Interviewer: The target is an acetyltransferase (GNAT) domain-containing protein from Flavobacteriaceae.

Its sequence, possibly one domain of the protein, is: MLTFKQIKPDNVVVMRHKVLRMGQPIETCSFEGDLDEGTKHFGAFLNNELVGAVTMMLKKTNTYKVHPVYRLTGLSVEQKHQHKHIGKRLLHFAEENISRKGTVMIWCFARDYAVPFYKKSGYQLNVQKVVIPHIGSHRIMFKFVPK

The starting minibinder is: MTEKEKFRRSMREGFAAQERELRRSKDPGARDALKMVRASRREFERAVAAGKAPSAEQKGKPPSSPLFDLFRSRL

In silico complex, binder last:
């Protein structure tokens, strides 16, 4: 049985290590902003086992205050479960949670190989690329999620 | 269809989908979001018409936009 819920930062660190940073020190899986007020973490559970995670970080902005703005990061689904829609469904659950009080804007950095996934999830590609030093070329993708 | 044409079709489908979803919402914030999405779409189409439209392998400096300036701050 596949379920979704808000989870604690400790849970996402484990999932990030397993999926995104295997073979790297686990301390690299704690992201700046994980413990900030307004940051929410969400998990996908299969038969009560955590199999996926995503993080939505509320960002303050001095130049844009019309909608709450979230950075989507750390989307990961355990490799043995990556073949059907868990990531898309987890992302949808997270989006519904953060948009309960009104329209929000969500953005993320996406590697070129991840762009199709986010487009299928309703994210639009920003036409400009961002080069992140030491990590490589990324696209900014965004979505407005109404209440 | 060329890779450039496939990319542009995908961009247009994405704009249409977001605009459709925002039009359905009764939230006042969705109206403001719709205006921003439409502005981004118009900027994209203007670039296409001028022969400067981005492709999957975009090079050079991209045009400025309100959404990109927001993202560039890295919040």

Designer: All structures and binding effects here are predicted rather than measured, and they may be mistaken.

Interviewer: If we change the binder's leucine 75 to tyrosine, should we expect an improvement?

Designer: No, expect no meaningful change. Leu75, at the very end of the binder, only grazes the target's Trp107, and tyrosine finds no lasting partner. There seems to be little to lose here, and the starting design remains the best so far.

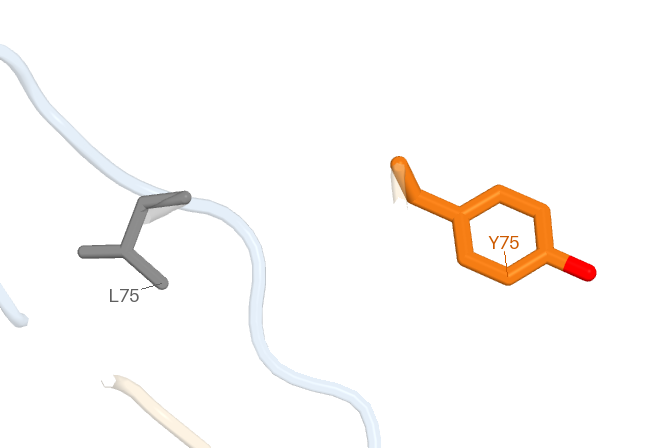
Leucine 75 to tyrosine, with the old side chain in gray and the new in orange; target residues, blue in close-ups, are too distant to appear. The close-ups each come from a single predicted structure, whose polar contacts are dashed; the text follows the consensus of the predictions, so the two can differ.

Interviewer: Suppose someone swaps leucine 75 to aspartate instead. Is that an upgrade for binding?

Designer: No, the prediction is more of a wash. Aspartate also fails to settle against the target, and the binder's Gln18 loses a hydrogen bond to the backbone of target Phe142. In this design, the chain's end appears to tolerate either a ring or a charge. Leu75 stays.

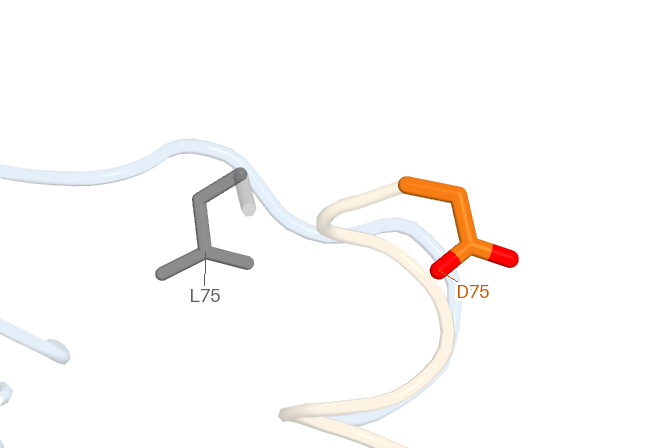
Leucine 75 to aspartate, with no target residue near enough to show.

Interviewer: Characterise the binding outcome of serine 55 to histidine.

Designer: Predicted binding is essentially unchanged. Ser55, in a binder loop, brushes the target's Arg139. Histidine reaches target Val127 and Lys129 as well, but all these contacts are faint, probably too faint to matter. The serine stays.

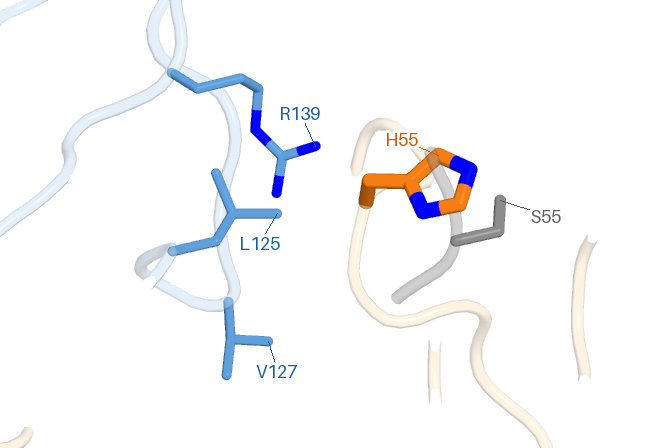
Serine 55 to histidine, near target Leu125, Val127 and Arg139.

Interviewer: If we change phenylalanine 44 to valine, should the binder improve?

Designer: No, expect a steep decline. Phe44, on the binder's second helix, rests against the target's Val127, and with valine the binder can no longer be placed reliably on the target. Valine is still hydrophobic but much shorter, so this position probably needs the ring's reach or bulk.

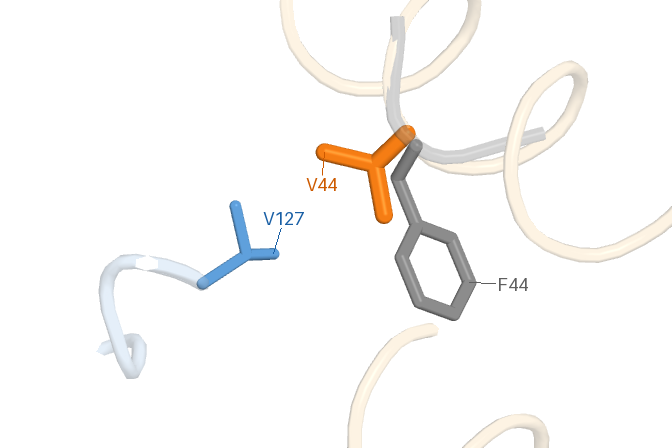
Phenylalanine 44 to valine, overlaid on the earlier pose beside target Val127.

Interviewer: Suppose we swap aspartate 32 to leucine. Is that an upgrade?

Designer: No, a predicted downgrade. Asp32, on the binder's second helix, lies against the target's Val66. Leucine might seem a natural partner for valine, yet the binder's placement becomes uncertain. The contacts do not explain why.

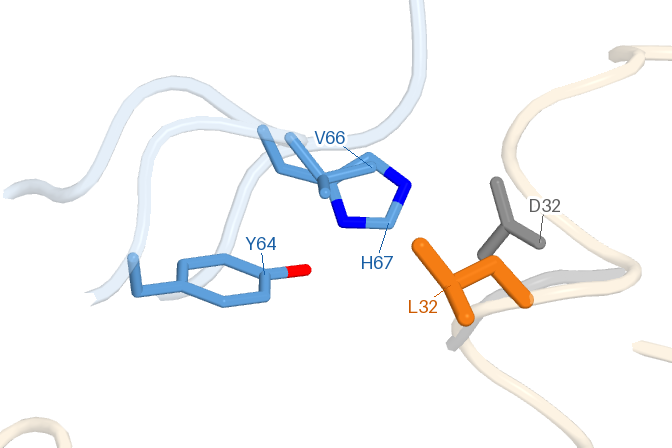
Aspartate 32 to leucine, with target Tyr64, Val66 and His67.

Interviewer: How would you characterise the outcome of arginine 74 to leucine?

Designer: Greatly improved binding is predicted. Arg74, on the binder's third helix, has no consistent partner on the target, whereas leucine nestles against target Thr61 and Trp107. A compact hydrophobic side chain probably covers the tryptophan ring better than a long, flexible, charged one. This is now the best design so far, and Leu74 carries forward.

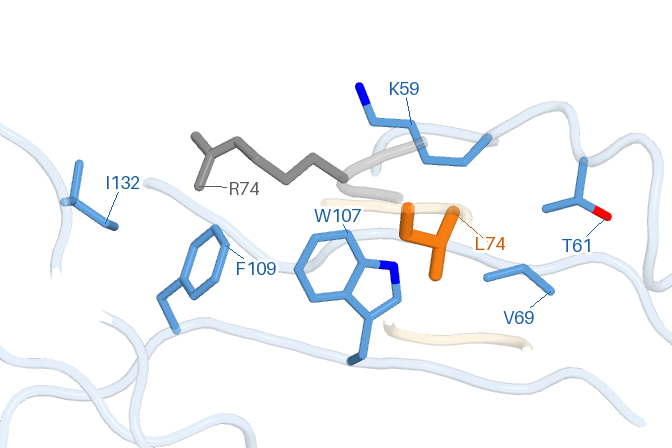
Arginine 74 to leucine, among target residues including Thr61, Val69 and Trp107.

Interviewer: If we now change alanine 33 to phenylalanine, should we expect a gain?

Designer: No, expect a large decline. Ala33, on the binder's second helix, sits against the target's Phe144, and the new design has no dependable bound arrangement. Where a lone methyl group already reaches the target, there is probably no room for a whole ring.

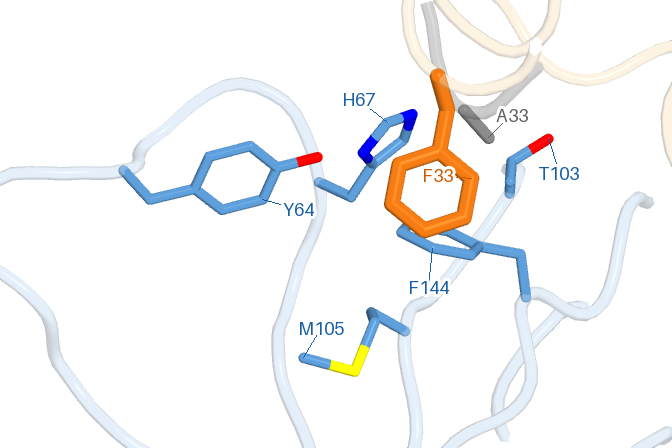
Alanine 33 to phenylalanine, overlaid on the earlier pose near target Tyr64, Met105 and Phe144.

Interviewer: Suppose someone swaps glutamine 18 to leucine. Would that be an upgrade?

Designer: No, a severe downgrade is expected. From the binder's first helix, Gln18 hydrogen-bonds to the target backbone at Gly122, Phe142 and Phe144. Leucine's side chain cannot form such bonds, which may be why the prediction no longer settles on a placement.

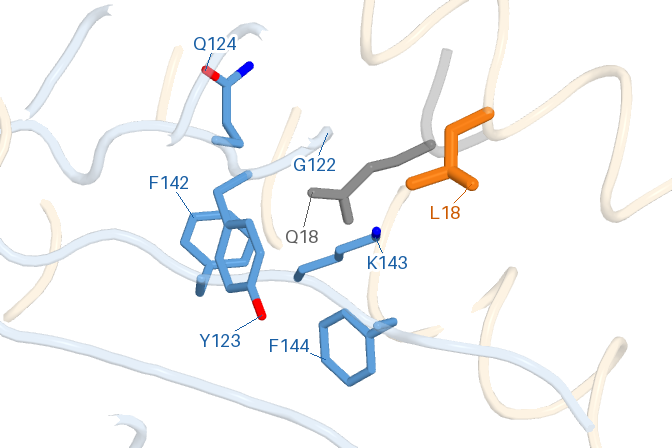
Glutamine 18 to leucine, overlaid on the earlier pose near target Gly122, Phe142 and Phe144.

Interviewer: Characterise the binding outcome of aspartate 27 to tyrosine.

Designer: Predicted binding is badly impaired. Asp27, in the loop between the binder's first two helices, hydrogen-bonds to both the backbone and side chain of target Thr103 and lies against target Lys147. With tyrosine, it is unclear where the binder sits. The bulky ring presumably cannot reproduce the short carboxylate's bonding geometry.

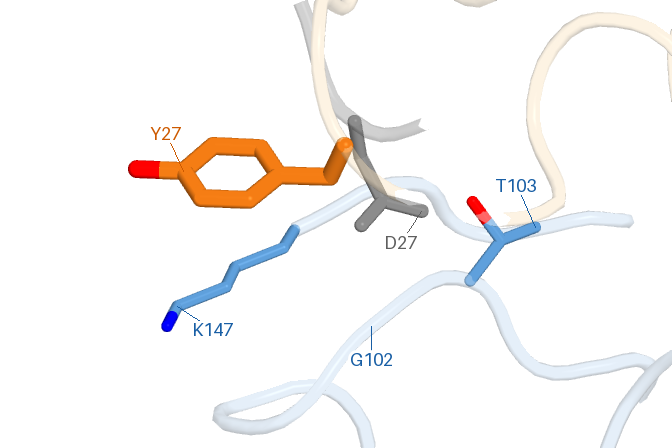
Aspartate 27 to tyrosine, with target Gly102, Thr103 and Lys147.

Interviewer: If we change phenylalanine 71 to leucine, should we expect the binder to improve?

Designer: Yes, improvement is expected. Phe71, on the binder's third helix, contacts the target's Met105, Trp107, Asn126, Ile140 and Phe142. Of these, leucine keeps Met105, Asn126 and Phe142.

Contacts along the binder's first helix change too. Its Phe7 leaves target Leu125 and its Met11 leaves target Gln124, both picking up target Val127, while its Gln18 gains a hydrogen bond to that same Gln124. A smaller hydrophobic residue may let the whole binder seat better. Leu71 joins Leu74 in the best design so far.

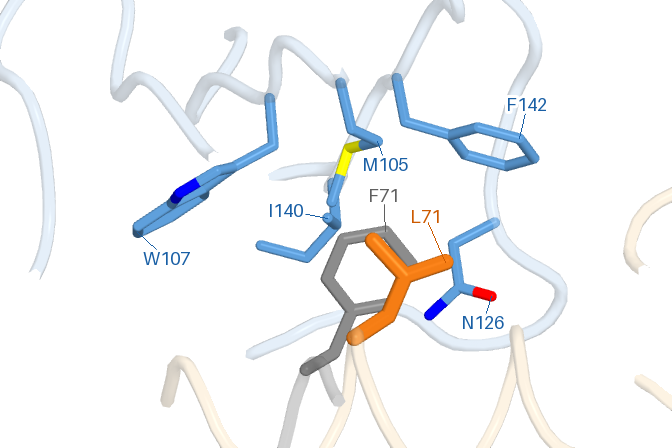
Phenylalanine 71 to leucine, with target Met105, Trp107, Asn126, Ile140 and Phe142.

Interviewer: Suppose we swap alanine 30 to methionine. Is that an upgrade for binding?

Designer: No, a large predicted downgrade. Ala30, early in the binder's second helix, hydrogen-bonds through its backbone to target Thr103. Methionine keeps only a glancing contact there, and the binder's Gln18 loses its bonds to target Gln124 and Phe144. The longer side chain may hold the backbone away from its partner, so even a backbone bond can depend on side-chain size.

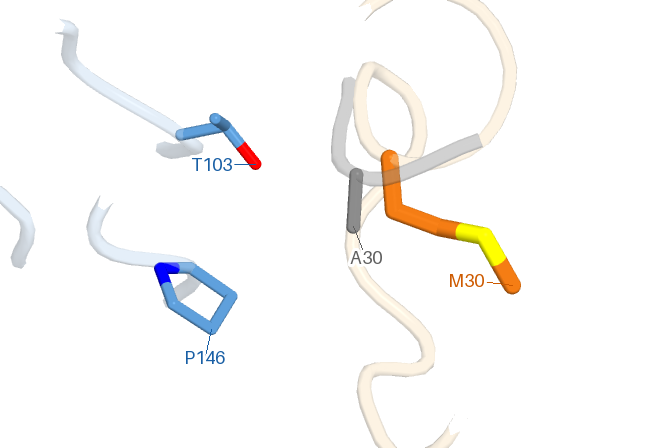
Alanine 30 to methionine, with target Thr103 and Pro146.

Interviewer: What is the binding outcome of leucine 67 to arginine?

Designer: Strongly impaired, by prediction. Leu67, on the binder's third helix, presses against the target's Phe142 and Phe144. Arginine holds no lasting contact, the binder shifts position, and its Phe7 and Met11 come off target Val127. Burying a charge on this hydrophobic patch is probably too costly.

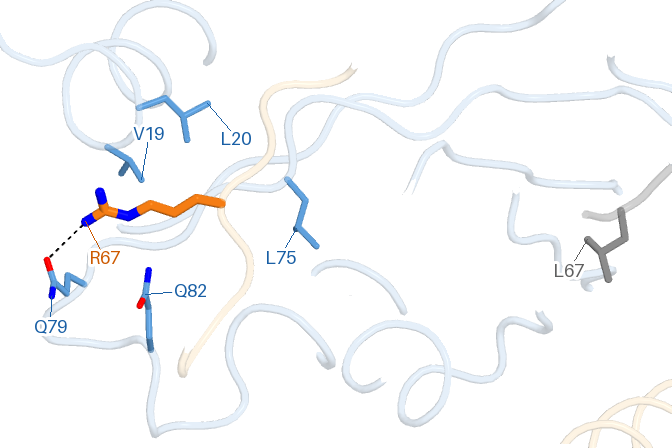
Leucine 67 to arginine, shown in the new pose near the target's Val19, Leu20, Leu75, Gln79 and Gln82.

Interviewer: If we change leucine 74 to isoleucine, should we expect an improvement?

Designer: No, expect a decline. In the best design so far, the binder's Leu74 lies against target Val69 and Trp107. Isoleucine keeps both and adds target Thr61. The binder's Phe68 and Leu71 also gain contacts, while its Leu75 loses target Val130. The contacts give no clear explanation, though isoleucine branches close to the backbone and may suit this helix less well. Leu74 stays.

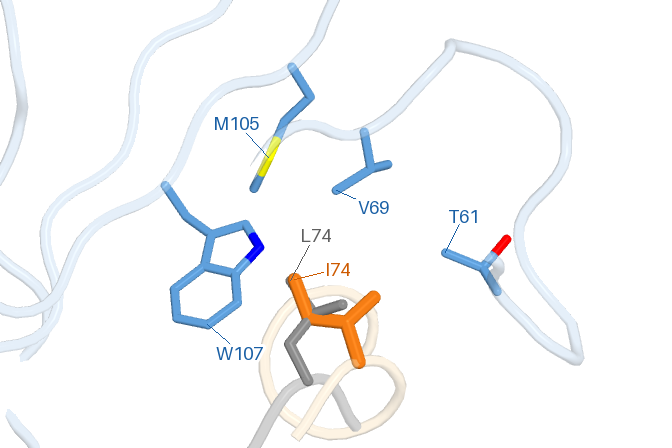
Leucine 74 to isoleucine, with target Thr61, Val69, Met105 and Trp107.

Interviewer: Suppose someone swaps glycine 29 to serine. Would that be an upgrade?

Designer: No, it is predicted to be a wash. Gly29, on the binder's second helix, hydrogen-bonds through its backbone to target His67. Serine keeps that bond and adds others to the backbone and side chain of target Thr103. These may only repay the cost of taking polar groups out of water. The glycine stays.

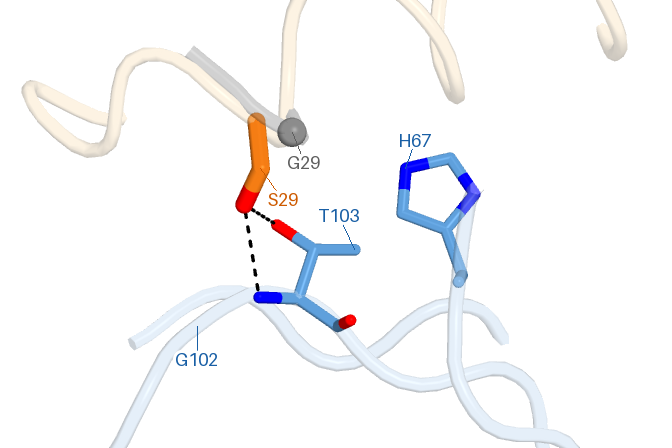
Glycine 29 to serine, with target His67, Gly102 and Thr103.

Interviewer: Characterise the outcome of phenylalanine 15 to glycine.

Designer: Computed binding is about the same. Phe15, on the binder's first helix, leans on the target's Gln124, which glycine hardly reaches. Elsewhere, the binder's Asp27 gains a contact with target Gly102. A ring resting on a polar side chain apparently contributes little here, but removing it brings no advantage, so Phe15 stays.

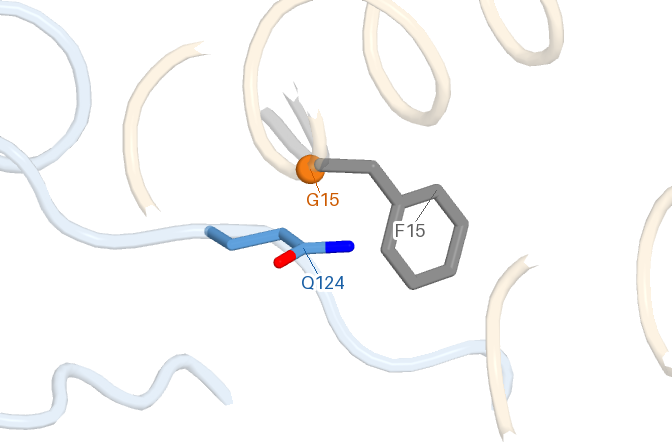
Phenylalanine 15 to glycine, beside target Gln124.

Interviewer: If we change glutamine 18 to arginine, should the binder improve?

Designer: No, expect a sharp decline. The binder's Gln18 now hydrogen-bonds to target Gln124 and the backbone of target Phe144. Arginine bonds to the backbone of target Gly122 instead and lies against target Lys143, bringing positive charges together. Repulsion may contribute, but since leucine also fares badly, the likely common cause is the loss of glutamine's amide, which can both donate and accept hydrogen bonds.

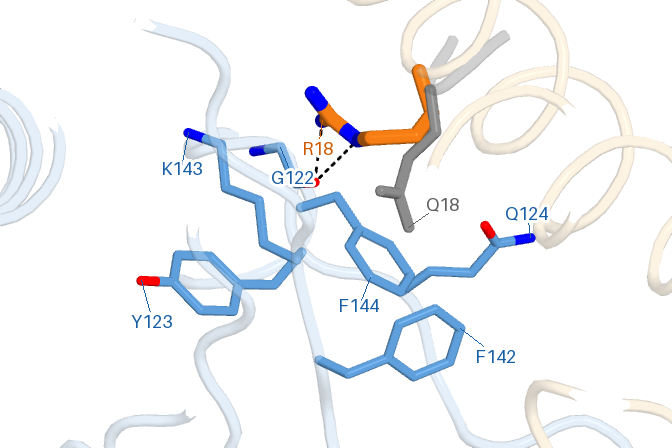
Glutamine 18 to arginine, near target Gly122, Gln124, Lys143 and Phe144.

Interviewer: Suppose we swap glutamate 21 to isoleucine. Is that an upgrade?

Designer: Yes, a predicted upgrade. Glu21, on the binder's first helix, only skims the target's Pro146, while isoleucine fits against it. Proline's ring is largely nonpolar, so a hydrocarbon side chain probably suits it better than a carboxylate. Ile21 joins Leu71 and Leu74 in the best design so far.

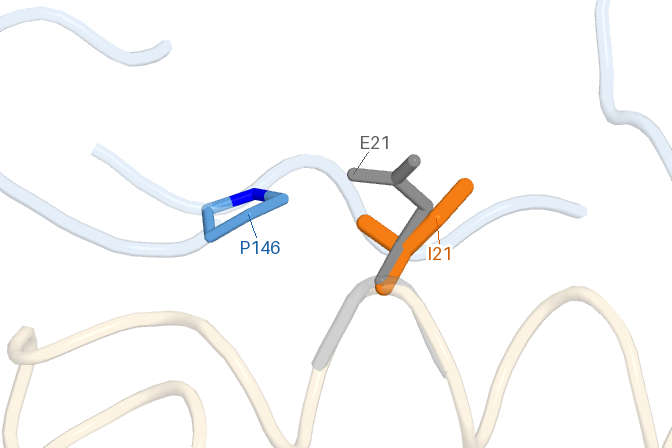
Glutamate 21 to isoleucine, beside target Pro146.

Interviewer: How would you characterise arginine 72 to tyrosine?

Designer: Heavily impaired binding is predicted. Arg72, on the binder's third helix, makes only slight contact with target Gln128, and tyrosine has no regular partner. Other contacts rearrange: alongside some gains, the binder's Gln18, Phe68 and Leu71 lose their links to target Gln124, Val127 and Phe142, respectively. The effect may be indirect, since the local contacts do not account for its size.

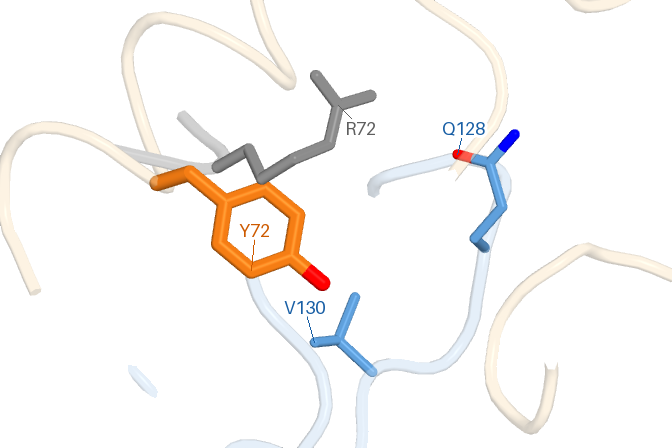
Arginine 72 to tyrosine, with target Gln128 and Val130.

Interviewer: If we change glutamate 13 to lysine, should we expect a gain?

Designer: No, expect no meaningful change. Glu13, on the binder's first helix, just reaches the target's Lys119, and lysine makes no persistent contact. The position is probably too peripheral for reversing its charge to matter. The glutamate stays.

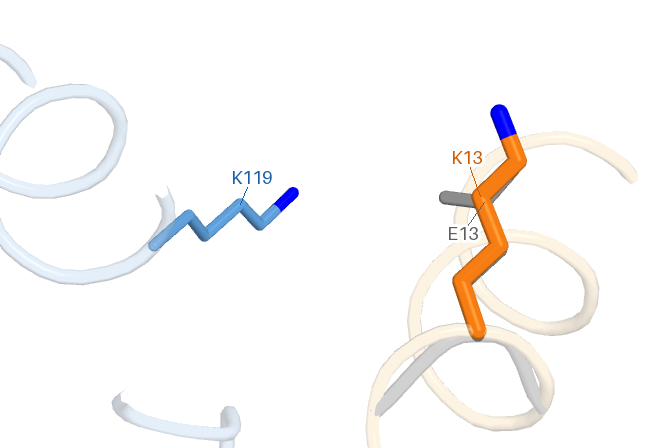
Glutamate 13 to lysine, near target Lys119.

Interviewer: Which design ranks best overall?

Designer: The one combining glutamate 21 to isoleucine, phenylalanine 71 to leucine and arginine 74 to leucine. Its predicted binding is far better than the starting design's, and its interface is modelled with confidence.

Its sequence is: MTEKEKFRRSMREGFAAQERILRRSKDPGARDALKMVRASRREFERAVAAGKAPSAEQKGKPPSSPLFDLLRSLL

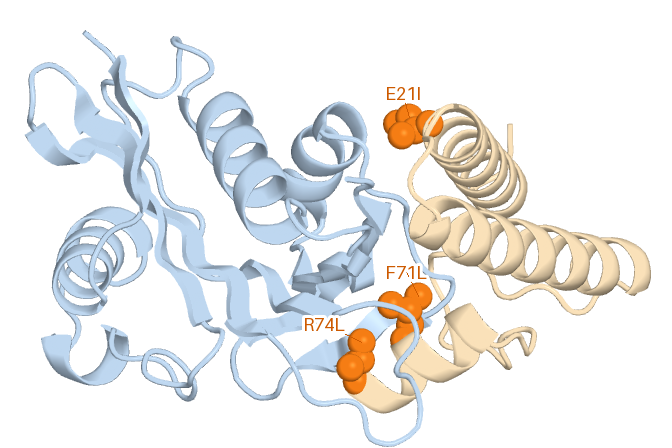
The final complex, with the target pale blue, the binder pale orange, and the binder's Ile21, Leu71 and Leu74 side chains as orange spheres.

Interviewer: What does this target want from a binder?

Designer: The predictions favor hydrophobic side chains sized to fit the target's strands. On the binder's third helix, that means Leu67 against target Phe142 and Phe144, Leu71 against target Met105 and Phe142, and Leu74 against target Val69 and Trp107. Shape matters, as leucine outranks phenylalanine at 71 and isoleucine at 74. Elsewhere, they favor the binder's large Phe44 on target Val127 and its Ile21 on target Pro146.

They also favor particular polar anchors: the binder's Gln18 bonding to target Gln124 and the Phe144 backbone, and its Asp27 bonding to target Thr103. Binder positions 30 and 33 do best kept small, and its Asp32 and Arg72 are worth retaining, although the reasons are unclear.

The predictions argue against bulk where the binder lies close to the target, a positive charge facing the phenylalanine patch, and replacing those anchors. The swaps at binder positions 13, 15, 29, 55 and 75 make little difference, though the result at 75 comes from the starting design, and in the final one Leu75 rests against target Phe109, Val130 and Ile140. Extra contacts alone do not ensure better predicted binding, so each side chain has to be judged by how it fits the whole interface.